Designing a nanobody against a putative HTH domain antitoxin

A binder at this site has to cover greasy helical surface while also satisfying the charged side chains scattered across it, because burying a charge without a partner is costly. The target was a putative HTH domain antitoxin from Thermoanaerobacteraceae, and the binder was a 113-residue nanobody. All structures and binding effects here came from prediction, not measurement.

Target sequence: MTAGVFNMAKVTLELPDEVLPLVAEGQDPVPGLKRRLAVALYAEGALSMGSAALLAGMPYMDFWELVTGLGLGPRYTEQHYKEDVKALKELGLL

Starting nanobody: DVQLQASGGGSVQAGGSLRLSCVASQNLSRYAGLGWYRQVPGSQRERVALILSGRTQYAGSVEGRFTISRDNAKNSIYLQMNNLKPEDSAVYYCRAISFFSYWGQGTQVTVSS

A model of the two together, with the target as the first chain:
Amino acid sequence: MTAGVFNMAKVTLELPDEVLPLVAEGQDPVPGLKRRLAVALYAEGALSMGSAALLAGMPYMDFWELVTGLGLGPRYTEQHYKEDVKALKELGLL
Amino acid sequence: DVQLQASGGGSVQAGGSLRLSCVASQNLSRYAGLGWYRQVPGSQRERVALILSGRTQYAGSVEGRFTISRDNAKNSIYLQMNNLKPEDSAVYYCRAISFFSYWGQGTQVTVSS
């Protein structure tokens, strides 16, 4: 069975007691940390939508809904950025 | 962690209207998205209407007939369903989209011909 494209490694994180409840569901912070990492790596272009969904442990469409709701949907990339900058300049807001 | 309470389901004749409500226990502005889904026994849940980043999206089968809306002051989302058809019969679920998805309990909509 193909689990994904990732080779696995382990890391240990120390986090402030105040931060753990923000990212955990129940007592396990790992799923919430992975989802946030996946969104960040997708947003910076380091992972594709599909690879990021795998890292997040989410079905593709669920991950798409999450990133789209955050304003980071597919093709919100260099082209999207250029189009937004152009539109704002034409309106005199830049 | 959020609790979602859906209501407003029921039985109506074709052509009728229903308004579904979903009340959240927390401020809706905290979520990336909000939406309504429906499921007929033996099928996967299907997307009906979503609000993602302030924009609405509808399944083609309901566009023009259904309207999703939100009221942040009441921590509620709604689904206005007009011109209902027997094909709209399903259990309807509301959802808050975040790093952890939150689902409401379903409410049954039954449309008789």

Numbering runs sequentially along each chain, without an antibody scheme. Every replacement was made in the binder, and "the parent" means the best design up to that point.

Tyr31Phe, in CDR1, was evaluated for its effect on binding, and the prediction was favorable. Neither ring made steady contact with the target, and the binder's Phe100 lost its contact with target Ala24, so the contacts did not explain the gain. This variant became the parent.

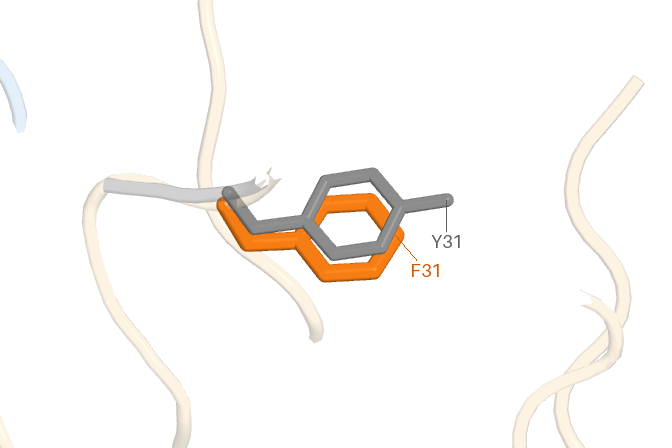
Tyr31Phe, with the old side chain gray and the new one orange; target residues, blue in these close-ups, are too distant to appear here. In every panel, a dashed line is a polar contact in that particular model; the text counts only contacts that most of the models share.

Arg55Gln, in CDR2, appeared to impair predicted binding severely. The arginine had no steady target contact, yet the variant could not be placed confidently on the target. No lost interaction accounted for this, and the parent stayed.

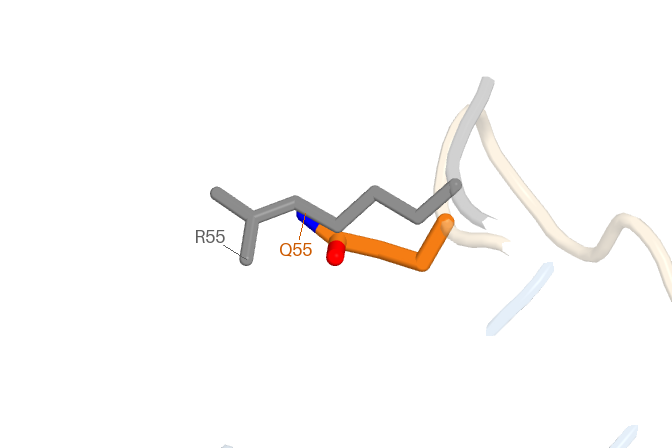
Arg55Gln laid onto the parent's pose, with no target residue close enough to draw.

Versus the parent, Leu52Thr was predicted to bind far worse and was dropped. This CDR2 leucine had rested against target Trp64, Glu65, Thr68 and Gly69, and the threonine variant had no reliable pose. A hydroxyl may have been poorly suited to a spot beside the tryptophan ring.

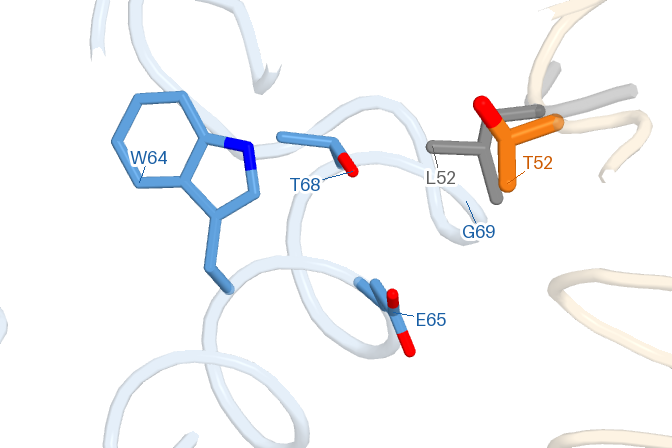
Leu52Thr with target Trp64, Glu65, Thr68 and Gly69.

Introduced together into CDR3, Arg95Gly and Phe99Leu gave a badly compromised predicted affinity. Arg95 had formed salt bridges with target Asp62 and Glu65. Phe99 had packed against target Arg35, Arg36, Val39 and Leu66, with a backbone hydrogen bond to Arg35. No convincing complex emerged, and either the missing charge or the missing ring could have been responsible. Neither replacement was kept.

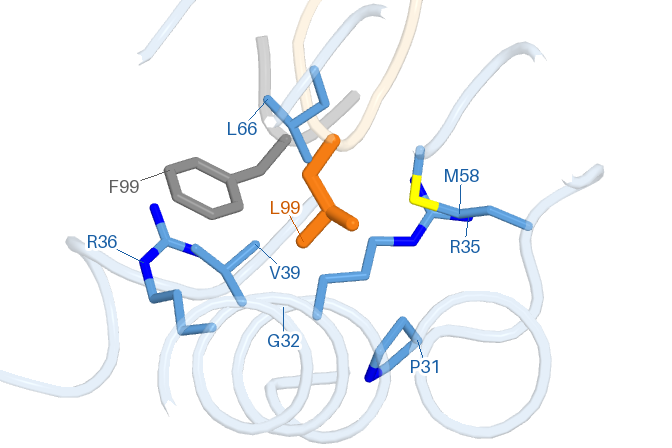
Phe99Leu laid onto the parent's pose, near target Arg35, Arg36, Val39 and Leu66.

The Ala32Leu variant showed greatly reduced binding in the model and was discarded. The CDR1 alanine had sat against target Gly69 and Leu70. A glycine lets a partner come very close to the helix backbone, so there was probably no room for leucine, which yielded no dependable pose.

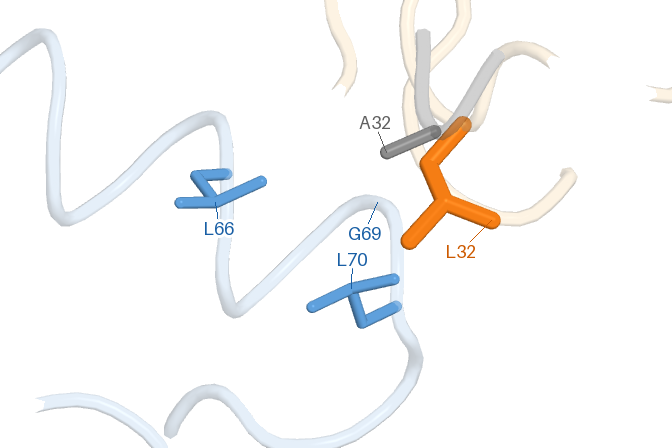
Ala32Leu laid onto the parent's pose, beside target Leu66, Gly69 and Leu70.

Ser53Arg with Phe99Val made the binder's expected binding far worse. Ser53, in CDR2, had also lain against target Gly69. A long arginine may have crowded that spot, while valine would have covered less surface than the phenylalanine ring. The pose became uncertain, the two effects could not be separated, and both replacements were dropped.

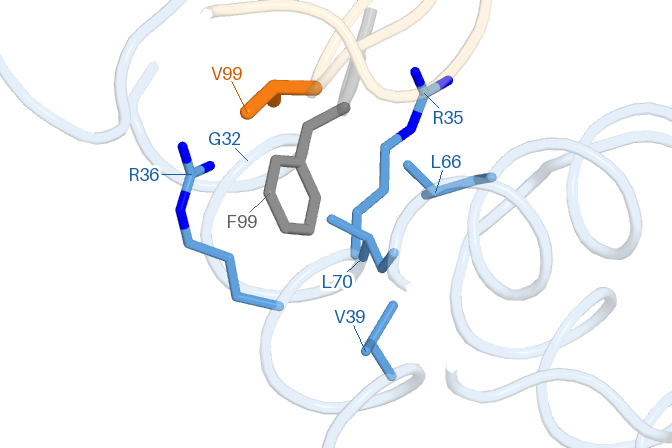
Phe99Val laid onto the parent's pose, near target Arg35, Arg36, Val39 and Leu66.

Leu52Pro and Ile97Trp were assessed together, and the computed call was strongly unfavorable. Proline could have distorted CDR2 where it met target Trp64, and tryptophan added considerable bulk where CDR3's Ile97 had touched target Glu65. No trustworthy pose was available to test either explanation, and the parent remained.

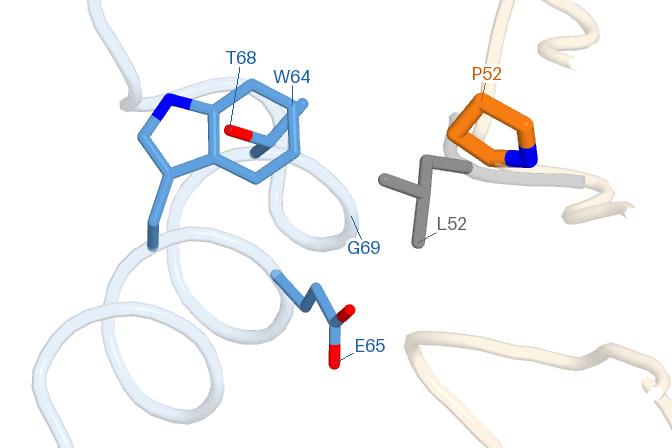
Leu52Pro laid onto the parent's pose, with target Trp64, Glu65, Thr68 and Gly69.

Ala32Glu with Phe99Gln appeared to weaken predicted binding sharply. Both put polar groups where nonpolar ones had met the target, at Gly69 and Leu70 for the alanine and around Val39 and Leu66 for the ring. Burying them would plausibly have been costly. The variant lacked a credible binding mode and was set aside.

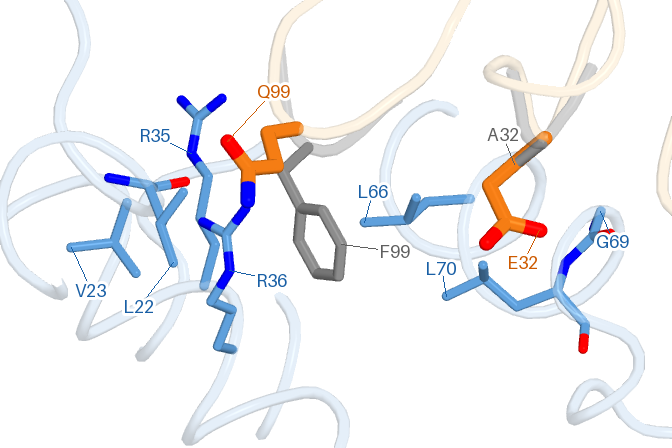
Ala32Glu and Phe99Gln laid onto the parent's pose, near target Arg35, Arg36, Leu66, Gly69 and Leu70.

Compared with the parent, Ala32Gly plus Ser98Phe was predicted to bind worse. Gly32 only grazed target Gly69, while Phe98 in CDR3 reached target Leu70, where the serine had merely brushed Leu66. The binder's Ser53, Phe99 and Phe100 picked up contacts, but its Tyr37 and Leu50 lost their hold on target Glu65, and its Leu52 left Gly69. The new packing apparently did not repay those losses, and the pair was not retained.

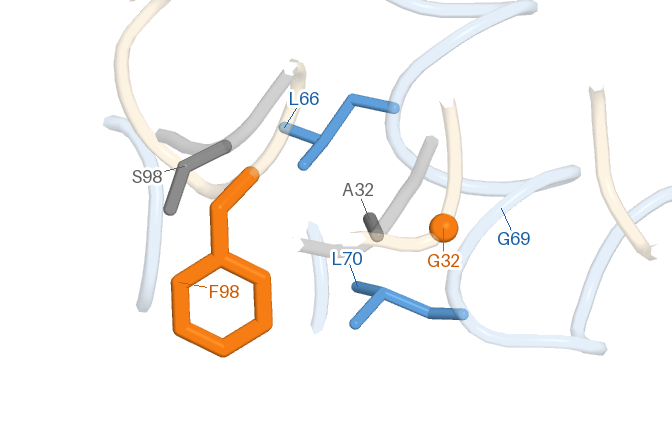
Ala32Gly and Ser98Phe with target Leu66, Gly69 and Leu70.

Combining Ser53Tyr and Phe99Leu gave a much lower predicted affinity. This placed a large ring where serine had fitted against target Gly69 and again removed the ring lying along target Arg35 and Arg36. Either could explain the absence of a well-defined pose, and the parent was unchanged.

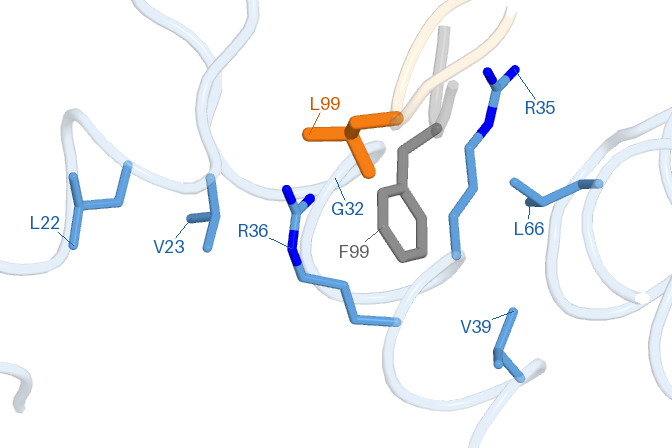
Phe99Leu laid onto the parent's pose, near target Arg35, Arg36, Val39 and Leu66.

The variant carrying Ala32Met and Phe100Trp showed steeply reduced computed binding and was rejected. Phe100, in CDR3, had contacted target Glu25, Gly32 and Arg35, and the variant could not be positioned reliably. Methionine may have been too large at 32, as leucine seemed to be, so this said little about tryptophan itself.

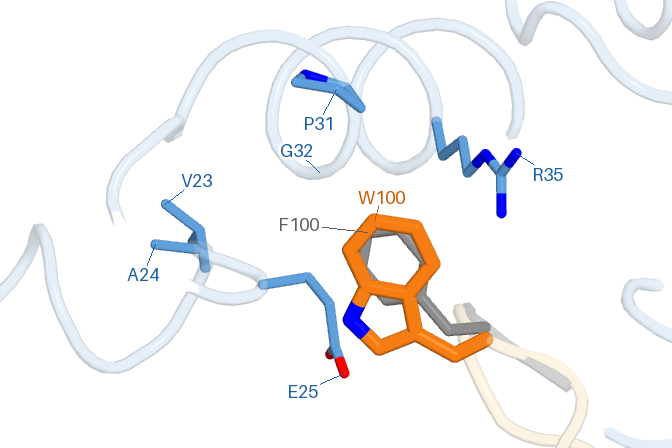
Phe100Trp laid onto the parent's pose, near target Ala24, Glu25, Gly32 and Arg35.

Gln57Leu with Phe100Tyr made the nanobody bind better in the prediction. Leu57, in CDR2, packed on target Trp64 as the glutamine had. Tyr100 lay against target Ala24, Glu25, Gln27, Pro31 and Gly32, and hydrogen-bonded to the backbone of Asp28 and Gly32. Exposed backbone is a natural partner for a hydroxyl, which made tyrosine the likelier contributor, although it was not tested alone. Both replacements were carried forward.

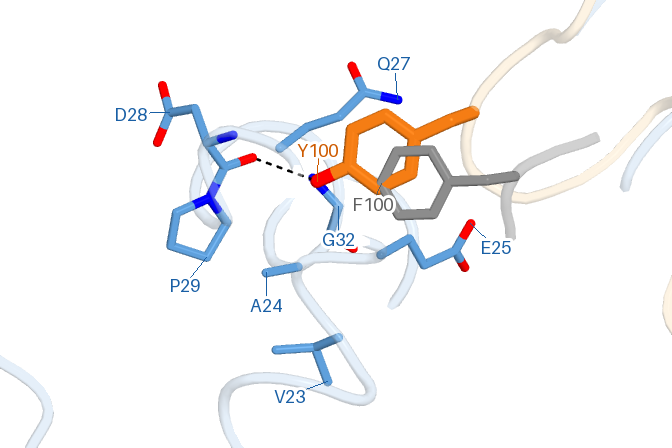
Phe100Tyr with target Ala24, Glu25, Gln27, Asp28 and Gly32.

Gly33Ser and Arg55Gln were evaluated as a pair, and the predicted effect was favorable. In CDR1, Ser33 hydrogen-bonded to and packed against target Glu65, where glycine had made no steady contact. Gln55 settled against target Tyr81, whereas the arginine had only skimmed Thr68. The binder's Arg95 lost its salt bridge to Glu65, its Ser53 traded packing on Gly69 for a hydrogen bond to the Thr68 backbone, and its Ala32 and Arg47 reached target Leu66 and Met61, respectively.

Arg55Gln had fared badly alone in an earlier parent, so its effect apparently depended on its surroundings, perhaps on the new serine. The pair joined the parent.

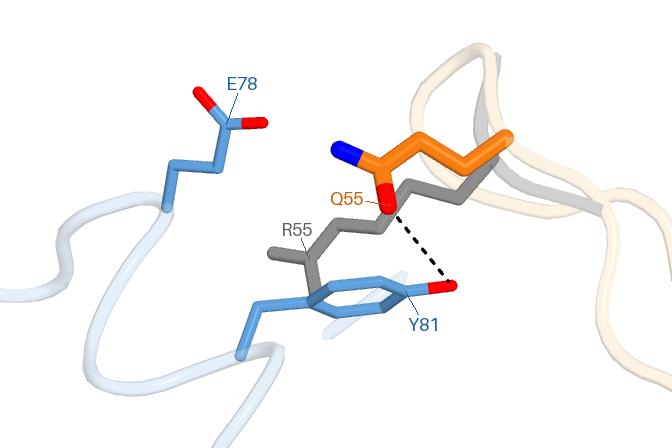
Arg55Gln near target Glu78 and Tyr81, with the old binder laid onto the new pose.

Phe99Glu with Tyr102Thr appeared to damage modelled binding heavily. Glutamate might seem a good match for target Arg35 and Arg36, but the ring had also covered the nonpolar Val39 and Leu66. The other CDR3 replacement removed the tyrosine that had hydrogen-bonded to target Glu25. No pose could be trusted, and neither replacement was taken further.

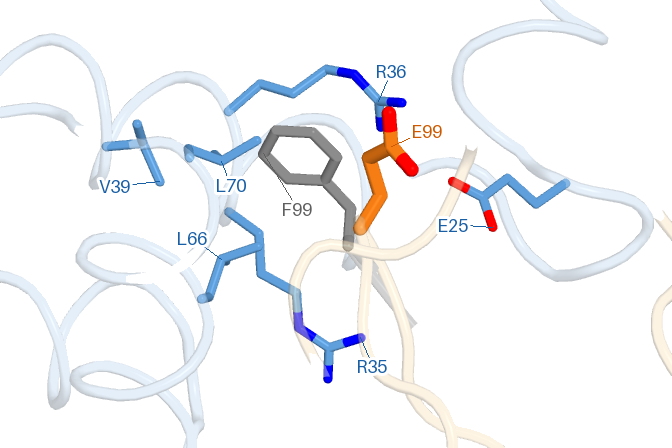
Phe99Glu laid onto the parent's pose, near target Arg35, Arg36, Val39 and Leu66.

Against the parent, Leu52Val with Ile97Leu was expected to bind better. Val52 kept the contacts with target Trp64 and Thr68 and added Glu65, while Leu97 touched target Asp62 as well as Glu65. The binder's Ala32 lost contact with target Leu70, and its Ser53 and Ser98 each lost a hydrogen bond. Valine is nearly the same shape as threonine, which suggested that the earlier trouble at 52 came from polarity, although the background had changed. The pair was adopted, with the credit undivided.

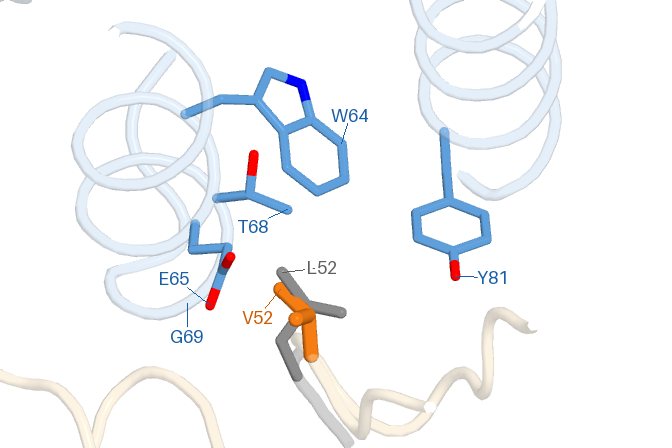
Leu52Val with target Trp64, Glu65, Thr68, Gly69 and Tyr81.

Introduced alone, Tyr100Leu gave a severely compromised predicted affinity. Leucine touched only target Glu25, giving up the packing on Ala24, Gln27 and Gly32 and both hydrogen bonds to the backbone. The binder's Phe99 gained contact with target Val39, apparently too little to compensate. The ring and its hydroxyl seemed to earn their place, and tyrosine stayed.

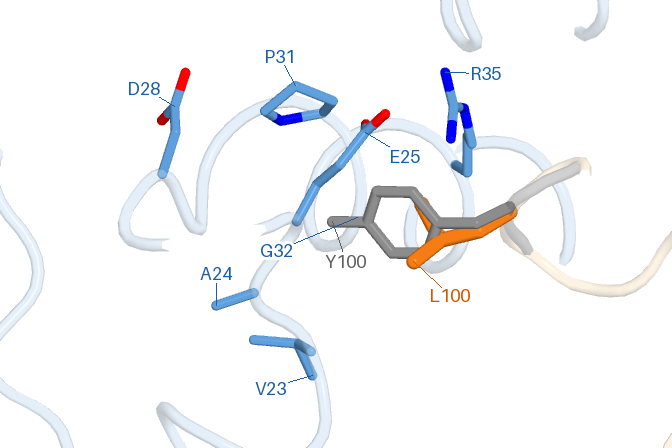
Tyr100Leu with target Ala24, Glu25, Asp28 and Gly32.

The Thr56Leu and Leu57Ser variant showed essentially unchanged predicted binding. Thr56 had scarcely touched target Tyr81, Leu57 had packed on Trp64, Tyr81 and Val85, and neither new CDR2 residue made steady contact. The binder's Ser53 swapped packing on target Thr68 for a hydrogen bond to its backbone. The patch under Leu57 may therefore have contributed little. The parent was kept.

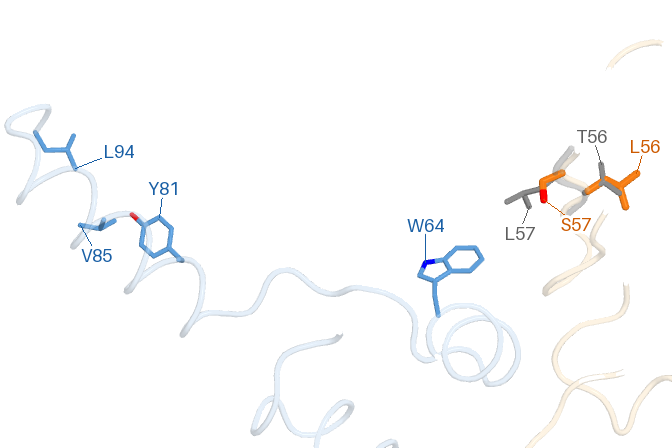
Thr56Leu and Leu57Ser with target Trp64, Tyr81, Val85 and Leu94.

The best design overall carried Tyr31Phe, Gly33Ser, Leu52Val, Arg55Gln, Gln57Leu, Ile97Leu and Phe100Tyr. It was predicted to bind far better than the starting nanobody, with a confidently modelled interface.

Final sequence: DVQLQASGGGSVQAGGSLRLSCVASQNLSRFASLGWYRQVPGSQRERVALIVSGQTLYAGSVEGRFTISRDNAKNSIYLQMNNLKPEDSAVYYCRALSFYSYWGQGTQVTVSS

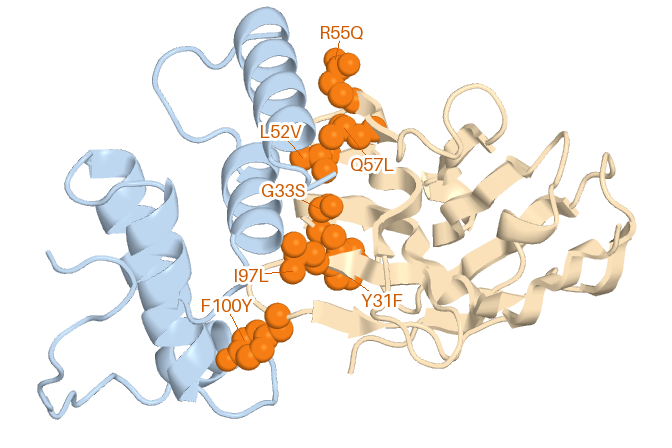
The final complex, with the target pale blue, the binder pale orange and side chains that differ from the start as orange spheres.

For this target, the predictions favored two aromatic residues in the binder's CDR3. Tyr100 had the clearest support, packing along target residues 24 to 32 and hydrogen-bonding to their backbone. Phe99 covered target Arg35, Arg36, Leu66 and Leu70, and every variant lacking it fared badly, though each carried a second replacement.

Along the target helix bearing Glu65, they favored a small alanine at binder position 32, serines at 33 and 53, and aliphatic side chains at 52 and 97. The binder's Arg47 and Arg95 supplied countercharge for this acidic stretch, while position 57 seemed more forgiving. The changes to avoid, on these predictions, were extra bulk at 32 and probably 53, a polar residue at 52, and the loss of either ring at 99 or 100.